# Mutations in a minibinder against a bacterial DUF6194 domain-containing protein

Target, a bacterial DUF6194 domain-containing protein: MNESEISQYIIATFEGVDVVVASGDSFFFYNPDRNVPPDHRCMFVTIVTSDINDQFSNLNRPSVFRLNIGIDKQTFRSLFGKPSLPSGSDSAAISGENESSYDFTALDQIMPHPVYGRMFWVCVLNPGEETFETKVRQLLGEAYNLAVSKYKRLAASR

Starting minibinder: MRREYEIGNRKVIITEENGIYRIQLFEREDGSDEFTFVDELEMDEERAKELVELQIGEMEGPLEDYLDELLAQALVLFDIINAERQ

Computed backbone of the complex, before any changes:
């Protein structure tokens, strides 16, 4: 599955999806009325193509991208256990140094997000068709449902 | 309070004084040692809580325990704002 195919799947499958593209990265939100300001959007998927934001996955390789998905806490813990806590310091870096050893450059492997795993985000580089069909589709659906739930909760509190 | 984060070619400084959070973004070119100021967000504690809770749901402690989550939301917000300016 390539970037375009994954993007088309998300847009065609889920209602109310809004997409923003920045510097080759794609950001997917639940924004059914297209009127939620940037600081209130319920993001649930990103597709990133460069090392601008972090260098864990070596995204400068030709045709390599990272699909990032925000899933619920229980599913994340079922896959990986509890996320590691960052070091407590005034200048703490956002990096997972004491987690299980993952090769964040590996293709077609579902892993905790190297930076946002503590917020229950997972990632996969260049998912193959089998991984997409058997694992990623379910994660995307769960992430979407979570984003919808967050959106409704915020709307009710207004 | 002050926290500094370096993530690839980006550096973020979060400061808080009298309930006001300032989040400053700096960037460098590949191979450079020089970070230059790019953009900033300023918000009170209530707005900062709203950003964090948008991602994780209700917080179970003080905002100071969720600065990494605030950073993550701020980075996404900087990217969205920049995309909309183009």
């Amino acid at each position: 599955m390539n970037e375009s195919e994954i993007s088309q799947y998300i847009i065609a499958t889920f209602e109310g999806v809004d997409v923003v593209v920045a510097s080759g990265d794609s950001f997917f939100f639940y924004n059914p009325d297209r009127n939620v300001p940037p600081d209130h959007r319920c993001m649930f998927v990103t597709i990133v193509t460069s090392d601008i934001n972090d260098q864990f996955s070596n995204l400068n390789r030709p045709s390599v991208f990272r699909l990032n998905i925000g899933i619920d806490k229980q599913t994340f813990r079922s896959l990986f256990g509890k996320p590691s806590l960052p070091s407590g310091s005034d200048s703490a870096a956002i990096s997972g140094e004491n987690e299980s050893s993952y090769d964040f450059t590996a293709l077609d492997q579902i892993m905790p997000h190297p930076v946002y795993g503590r917020m229950f985000w997972v990632c996969v580089l260049n998912p193959g068709e089998e991984t997409f069909e058997t694992k990623v589709r379910q994660l995307l659906g769960e992430a979407y449902n979570l984003a919808v739930s967050k959106y409704k909760r915020l709307a009710a509190s207004r | 309070m002050r926290r500094e984060y370096e993530i690839g070619n980006r550096k973020v400084i979060i400061t808080e004084e009298n309930g006001i959070y300032r989040i400053q973004l700096f960037e460098r070119e590949d191979g450079s040692d020089e970070f230059t100021f790019v953009d900033e967000l300023e918000m009170d504690e209530e707005r900062a809580k709203e950003l964090v809770e948008l991602q994780i749901g209700e917080m179970e402690g003080p905002l100071e325990d969720y600065l990494d989550e605030l950073l993550a939301q701020a980075l996404v917000l900087f990217d969205i704002i920049n995309a909309e300016r183009q």

All structures and binding effects described here were computed, and none was measured experimentally.

## Glu84Gln

Binder Glu84, in helix 2, formed a salt bridge with target Arg41. With glutamine there, the variant was predicted to bind about as well as the starting design, which remained the current lead. Its placement on the target was uncertain, so the contacts could not explain the result.

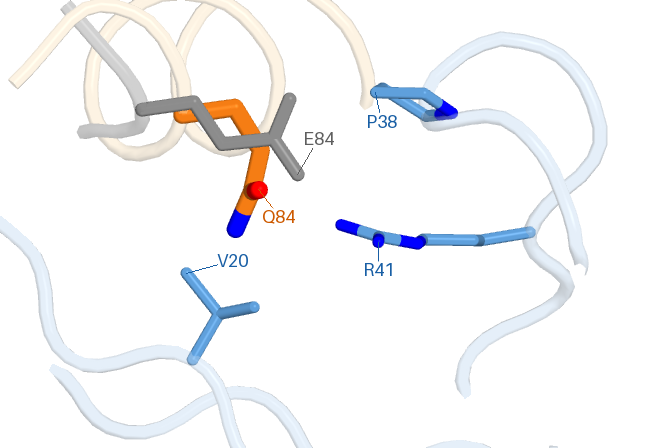
Glu84Gln, with the old side chain in gray, the new one in orange, and target Val20, Pro38 and Arg41 in blue. Only one of the repeated predictions is pictured each time, with dashes for its possible hydrogen bonds; the description keeps to bonds found in a majority of the models.

## Glu45Arg

Binder Glu45, in helix 1, had no consistent contact with the target. Reversing its charge left predicted binding essentially unchanged, and the mutation was dropped. Here too, the bound arrangement could not be modelled reliably.

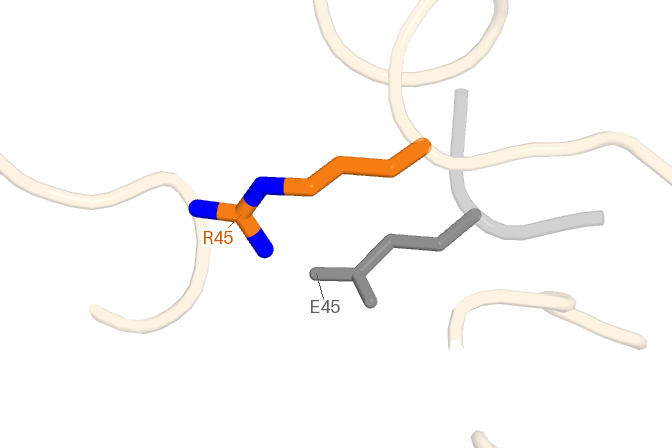
Glu45Arg, with no target residue near enough to draw.

## Leu51Phe/Asp79Ile

Binder Leu51, in helix 1, only grazed target Asp39, while Asp79, in helix 2, lay against target Phe27. The double mutant was predicted to bind far better and became the current lead.

Phe51 packed against Asp39, and Ile79 against Phe27. Elsewhere, binder Gln55 gained a hydrogen bond to target Trp121, binder Glu60 formed a salt bridge with target Lys73, and target Met119 exchanged contact with binder Ala72 for Ile56. The larger ring probably filled space that leucine left open, and isoleucine may have suited an aromatic neighbor better than a carboxylate did. This variant alone could not separate the two effects.

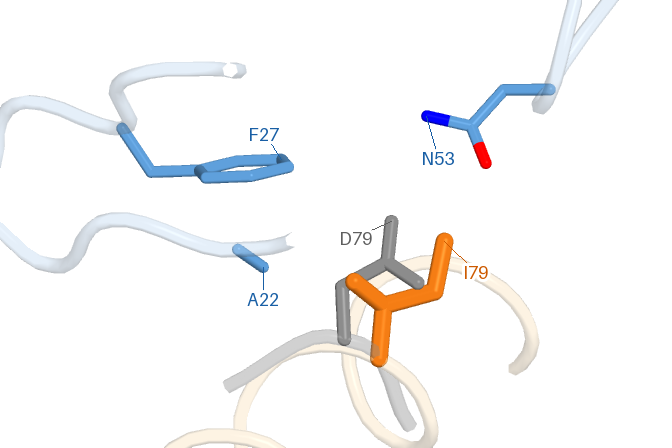
Asp79Ile with target Ala22, Phe27 and Asn53.

## Glu6Leu/Leu54Met

Binder Glu6, in strand 1, had no regular target partner. Leu54, in helix 1, rested against target His40 and Leu154 and made a backbone hydrogen bond to target Lys150. Predicted binding was far worse, and neither mutation was kept.

Leu6 remained out of contact. Met54 touched target Asp39, His40 and Leu154 but lacked the hydrogen bond, and binder Arg47, Gln55 and Glu60 also lost contacts. The longer methionine may have disturbed the seating of helix 1, although Leu6 could have contributed.

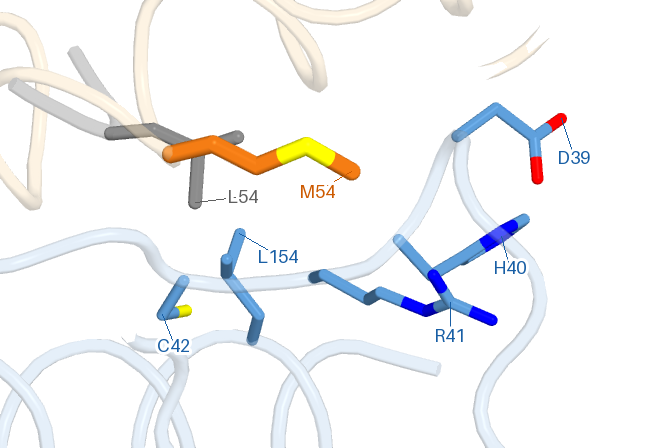
Leu54Met with target Asp39, His40, Arg41, Cys42 and Leu154.

## Glu6Arg

Binder Glu6, which lay outside the interface, was next changed alone to arginine. This variant was predicted to bind much like the current lead and was set aside. Arg6 found no lasting partner either, suggesting that charge mattered little here.

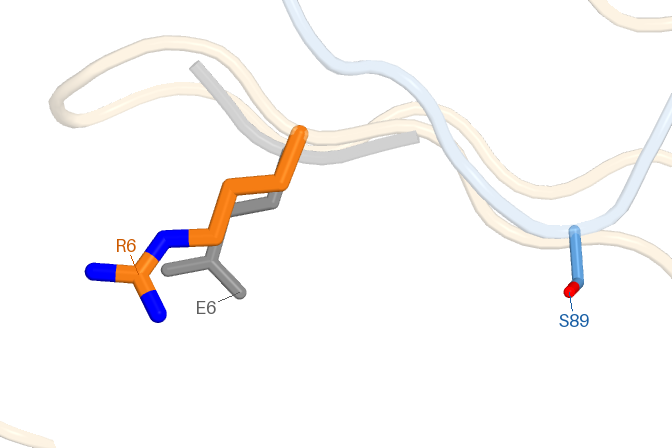
Glu6Arg with target Ser89.

## Asp30Pro

Binder Asp30 sat in a loop away from the target. Proline made no appreciable difference to predicted binding, so the current lead stood. The more rigid residue also stayed clear of the target, which probably explained the tolerance.

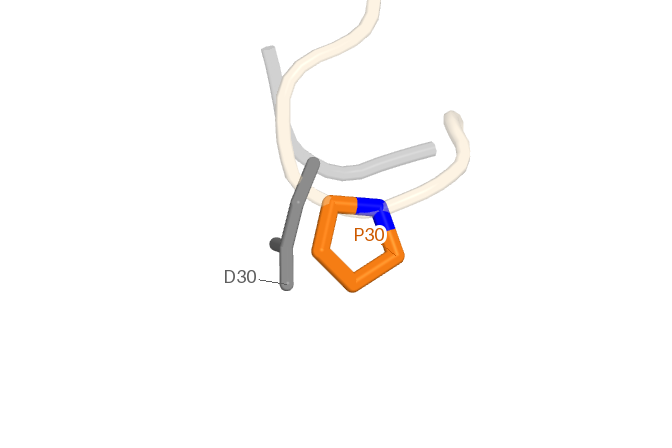
Asp30Pro, with no target residue within drawing range.

## Arg47Met/Ala83Gly

Binder Arg47, in helix 1, formed a salt bridge with target Asp39, hydrogen-bonded to its backbone and leaned on target His40. Ala83, in helix 2, packed against target Ala22. The variant was predicted to bind worse and was discarded.

Met47 made no persistent contact, and Gly83 merely brushed target Val21, Ala22 and Ser23. Helix 2 gained some contacts, but its Val76 and Ile79 left target Phe27. Methionine could not replace arginine's polar interactions, and glycine removed a methyl group and may have loosened the helix. Either could have accounted for the decline.

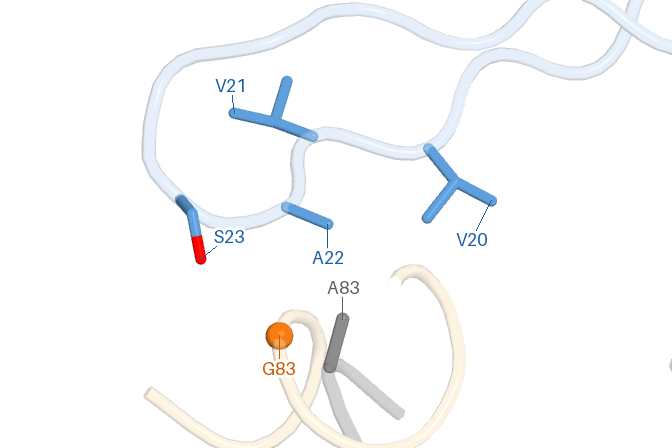
Ala83Gly with target Val20, Val21, Ala22 and Ser23.

## Glu60Asp

From a binder loop, Glu60 formed a salt bridge with target Lys73. Shortening it to aspartate left predicted binding about the same, and glutamate was retained. Asp60 no longer held Lys73, implying that this bridge contributed little, as is common for ion pairs exposed to water.

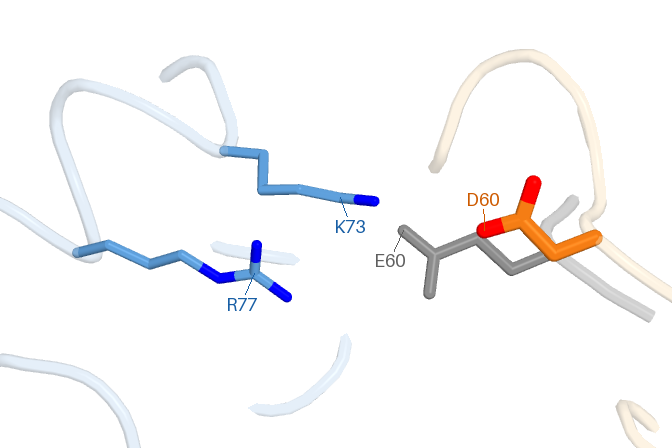
Glu60Asp with target Lys73 and Arg77.

## Phe51Asp

Binder Phe51 lay against target Asp39 in the current lead. With aspartate in its place, the design was predicted to bind far worse and was not carried forward.

Asp51 had no stable target contact. Nearby, binder Leu54 lost its packing with target His40, and binder Gln55 lost hydrogen bonds to target Trp121 and Lys150. Removing the ring probably deprived helix 1 of support, perhaps compounded by repulsion from Asp39.

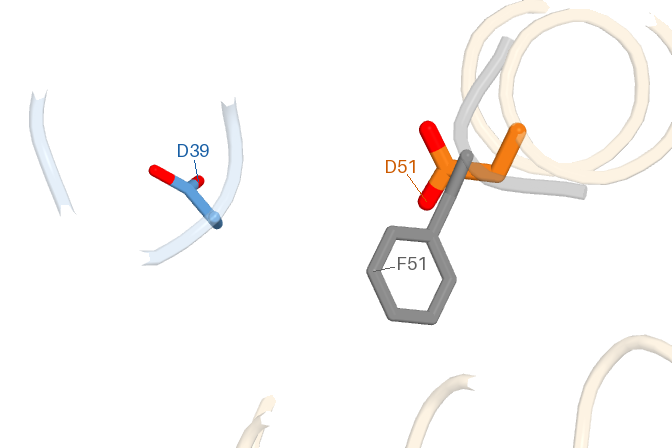
Phe51Asp with target Asp39.

## Phe51Leu

This mutation returned binder Phe51, the packing partner of target Asp39, to the original leucine while keeping Ile79. The revertant was predicted to bind far worse, so phenylalanine stayed.

Leu51 scarcely reached Asp39, and binder Arg47 lost its hydrogen bond to that residue's backbone. Because leucine is also hydrophobic, the ring's size or flat shape seemed to be what mattered. This comparison isolated a large predicted contribution from Phe51, leaving that of Ile79 unresolved.

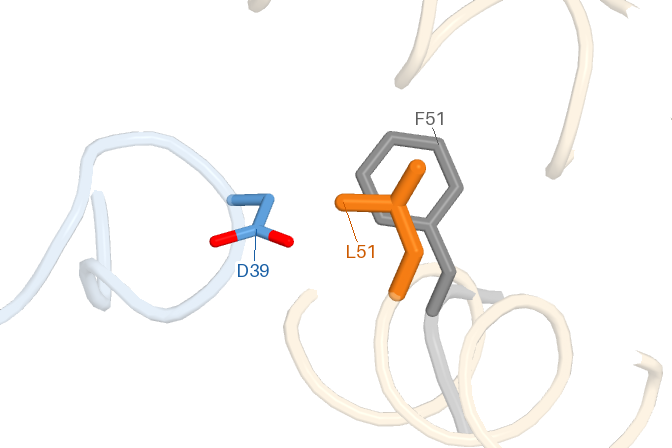
Phe51Leu with target Asp39.

## Ile56Phe/Glu69Ala

Binder Ile56, in helix 1, contacted target Met119 and Phe120. Glu69, in helix 2, lay against target Arg118 and Met119 and formed a salt bridge with the arginine. Together, the mutations made predicted binding far worse, and both were rejected.

Phe56 touched target Met119 and Trp121, while binder Gln55 lost its hydrogen bond to Trp121. Ala69 kept only the Met119 contact. Crowding by the new ring, loss of the salt bridge, or both may have been responsible.

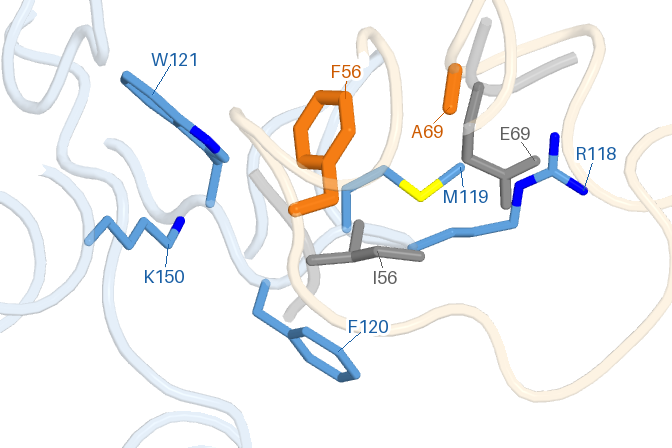
Ile56Phe/Glu69Ala with target Arg118, Met119, Phe120, Trp121 and Lys150.

## Ile7Leu

Binder Ile7, in strand 1, packed against target Asp54 and Val115. The leucine variant was predicted to bind better and became the current lead. Leu7 preserved those contacts and added target Asn53. Moving the branch point farther from the backbone probably let a side chain of the same size fit these target loops more closely.

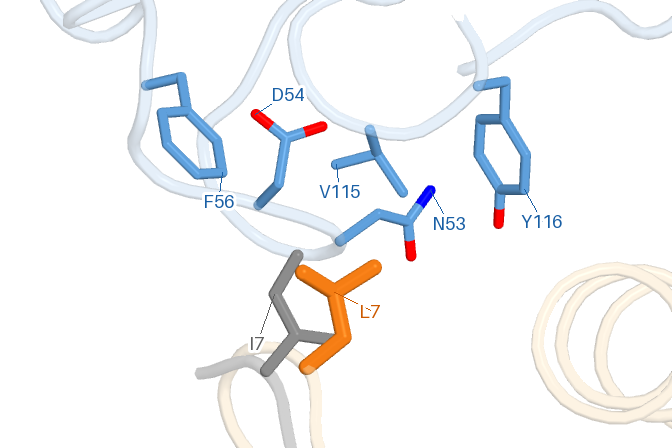
Ile7Leu with target Asn53, Asp54, Phe56, Val115 and Tyr116.

## Leu7Val/Glu69Lys

Binder Leu7 sat against target Asn53, Asp54 and Val115, while binder Glu69 paired with target Arg118 and touched Met119. This combination was predicted to bind far worse, leaving the current lead in place.

Val7 only skimmed the target segment from Asp51 to Gln55, and binder Arg10 lost its hydrogen bond to target Asn53. Lys69 retained Met119 but lost Arg118. Valine was probably too short, and lysine may have been repelled by the arginine, but their shares of the effect were unknown.

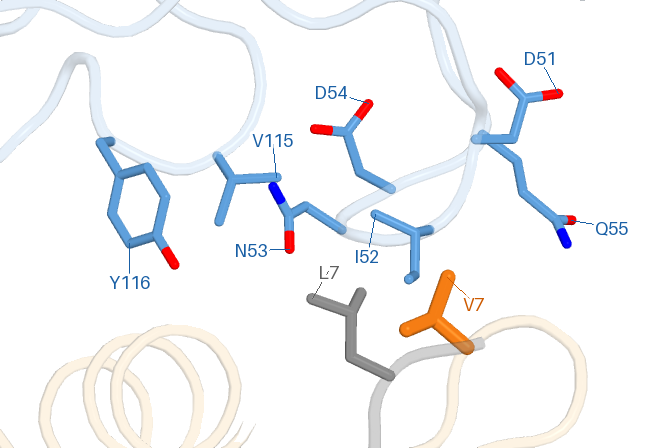
Leu7Val with target Asp51 through Gln55, Val115 and Tyr116.

## Tyr5Phe

Binder Tyr5, in strand 1, made only glancing contact with target Val115. Without its hydroxyl group, the design was predicted to bind better, and it became the current lead. Phe5 touched Val115 just as lightly, so the contacts did not explain the gain.

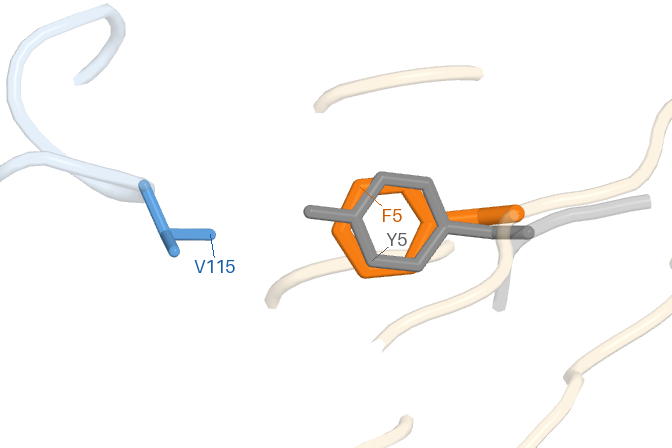
Tyr5Phe with target Val115.

## Glu53Asp/Glu69Asp

Binder Glu53, in helix 1, lightly touched target Lys150, and binder Glu69 engaged target Arg118 and Met119. Shortening both left predicted binding roughly level, and neither mutation was adopted.

Asp53 fell out of contact, and binder Gln73 lost its packing with Met119. Asp69, however, still touched Met119 and kept the salt bridge to Arg118. Alongside the alanine and lysine variants, this suggested that negative charge mattered more than length at position 69, although that position was never mutated alone.

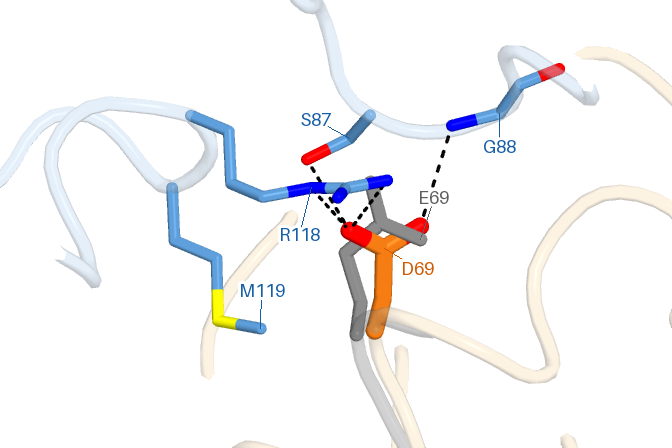
Glu69Asp with target Ser87, Gly88, Arg118 and Met119.

## Tyr5Phe/Ile7Leu/Leu51Phe/Asp79Ile

The best design overall carried these four mutations. It was predicted to bind far better than the starting design, and its interface was modelled with confidence.

Final sequence: MRREFELGNRKVIITEENGIYRIQLFEREDGSDEFTFVDELEMDEERAKEFVELQIGEMEGPLEDYLDELLAQALVLFIIINAERQ

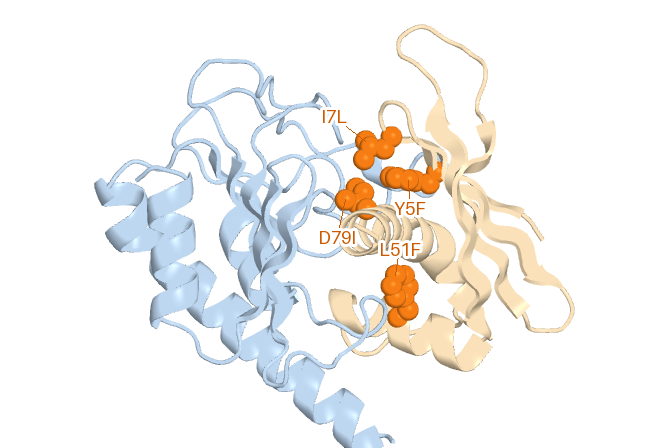
The final complex, with the target in pale blue, the binder in pale orange and the mutated side chains as orange spheres.

The predictions most clearly favored phenylalanine at binder position 51, against target Asp39, and leucine at position 7, against target Asp54 and Val115. They also preferred phenylalanine to tyrosine at position 5, for no evident reason. In helix 2, the nonpolar binder residues Val76, Ile79 and Ile80 covered the hydrophobic patch around target Phe27, though their individual contributions were not isolated.

Around these sites, the favored designs matched the target's charges, with binder Arg47 facing target Asp39 and an acidic residue at binder position 69 facing target Arg118. They also kept the binder's aliphatic Leu54 and Ile56, its hydrogen-bonding Gln55 and its small Ala83. The changes tried at binder positions 30 and 60, and arginine at 6, mattered little.

The predictions argued directly against leucine or aspartate at binder position 51. On the weaker evidence of paired mutations, they also discouraged valine at 7, methionine at 47 or 54, an aromatic ring at 56, glycine at 83 and loss of the negative charge at 69.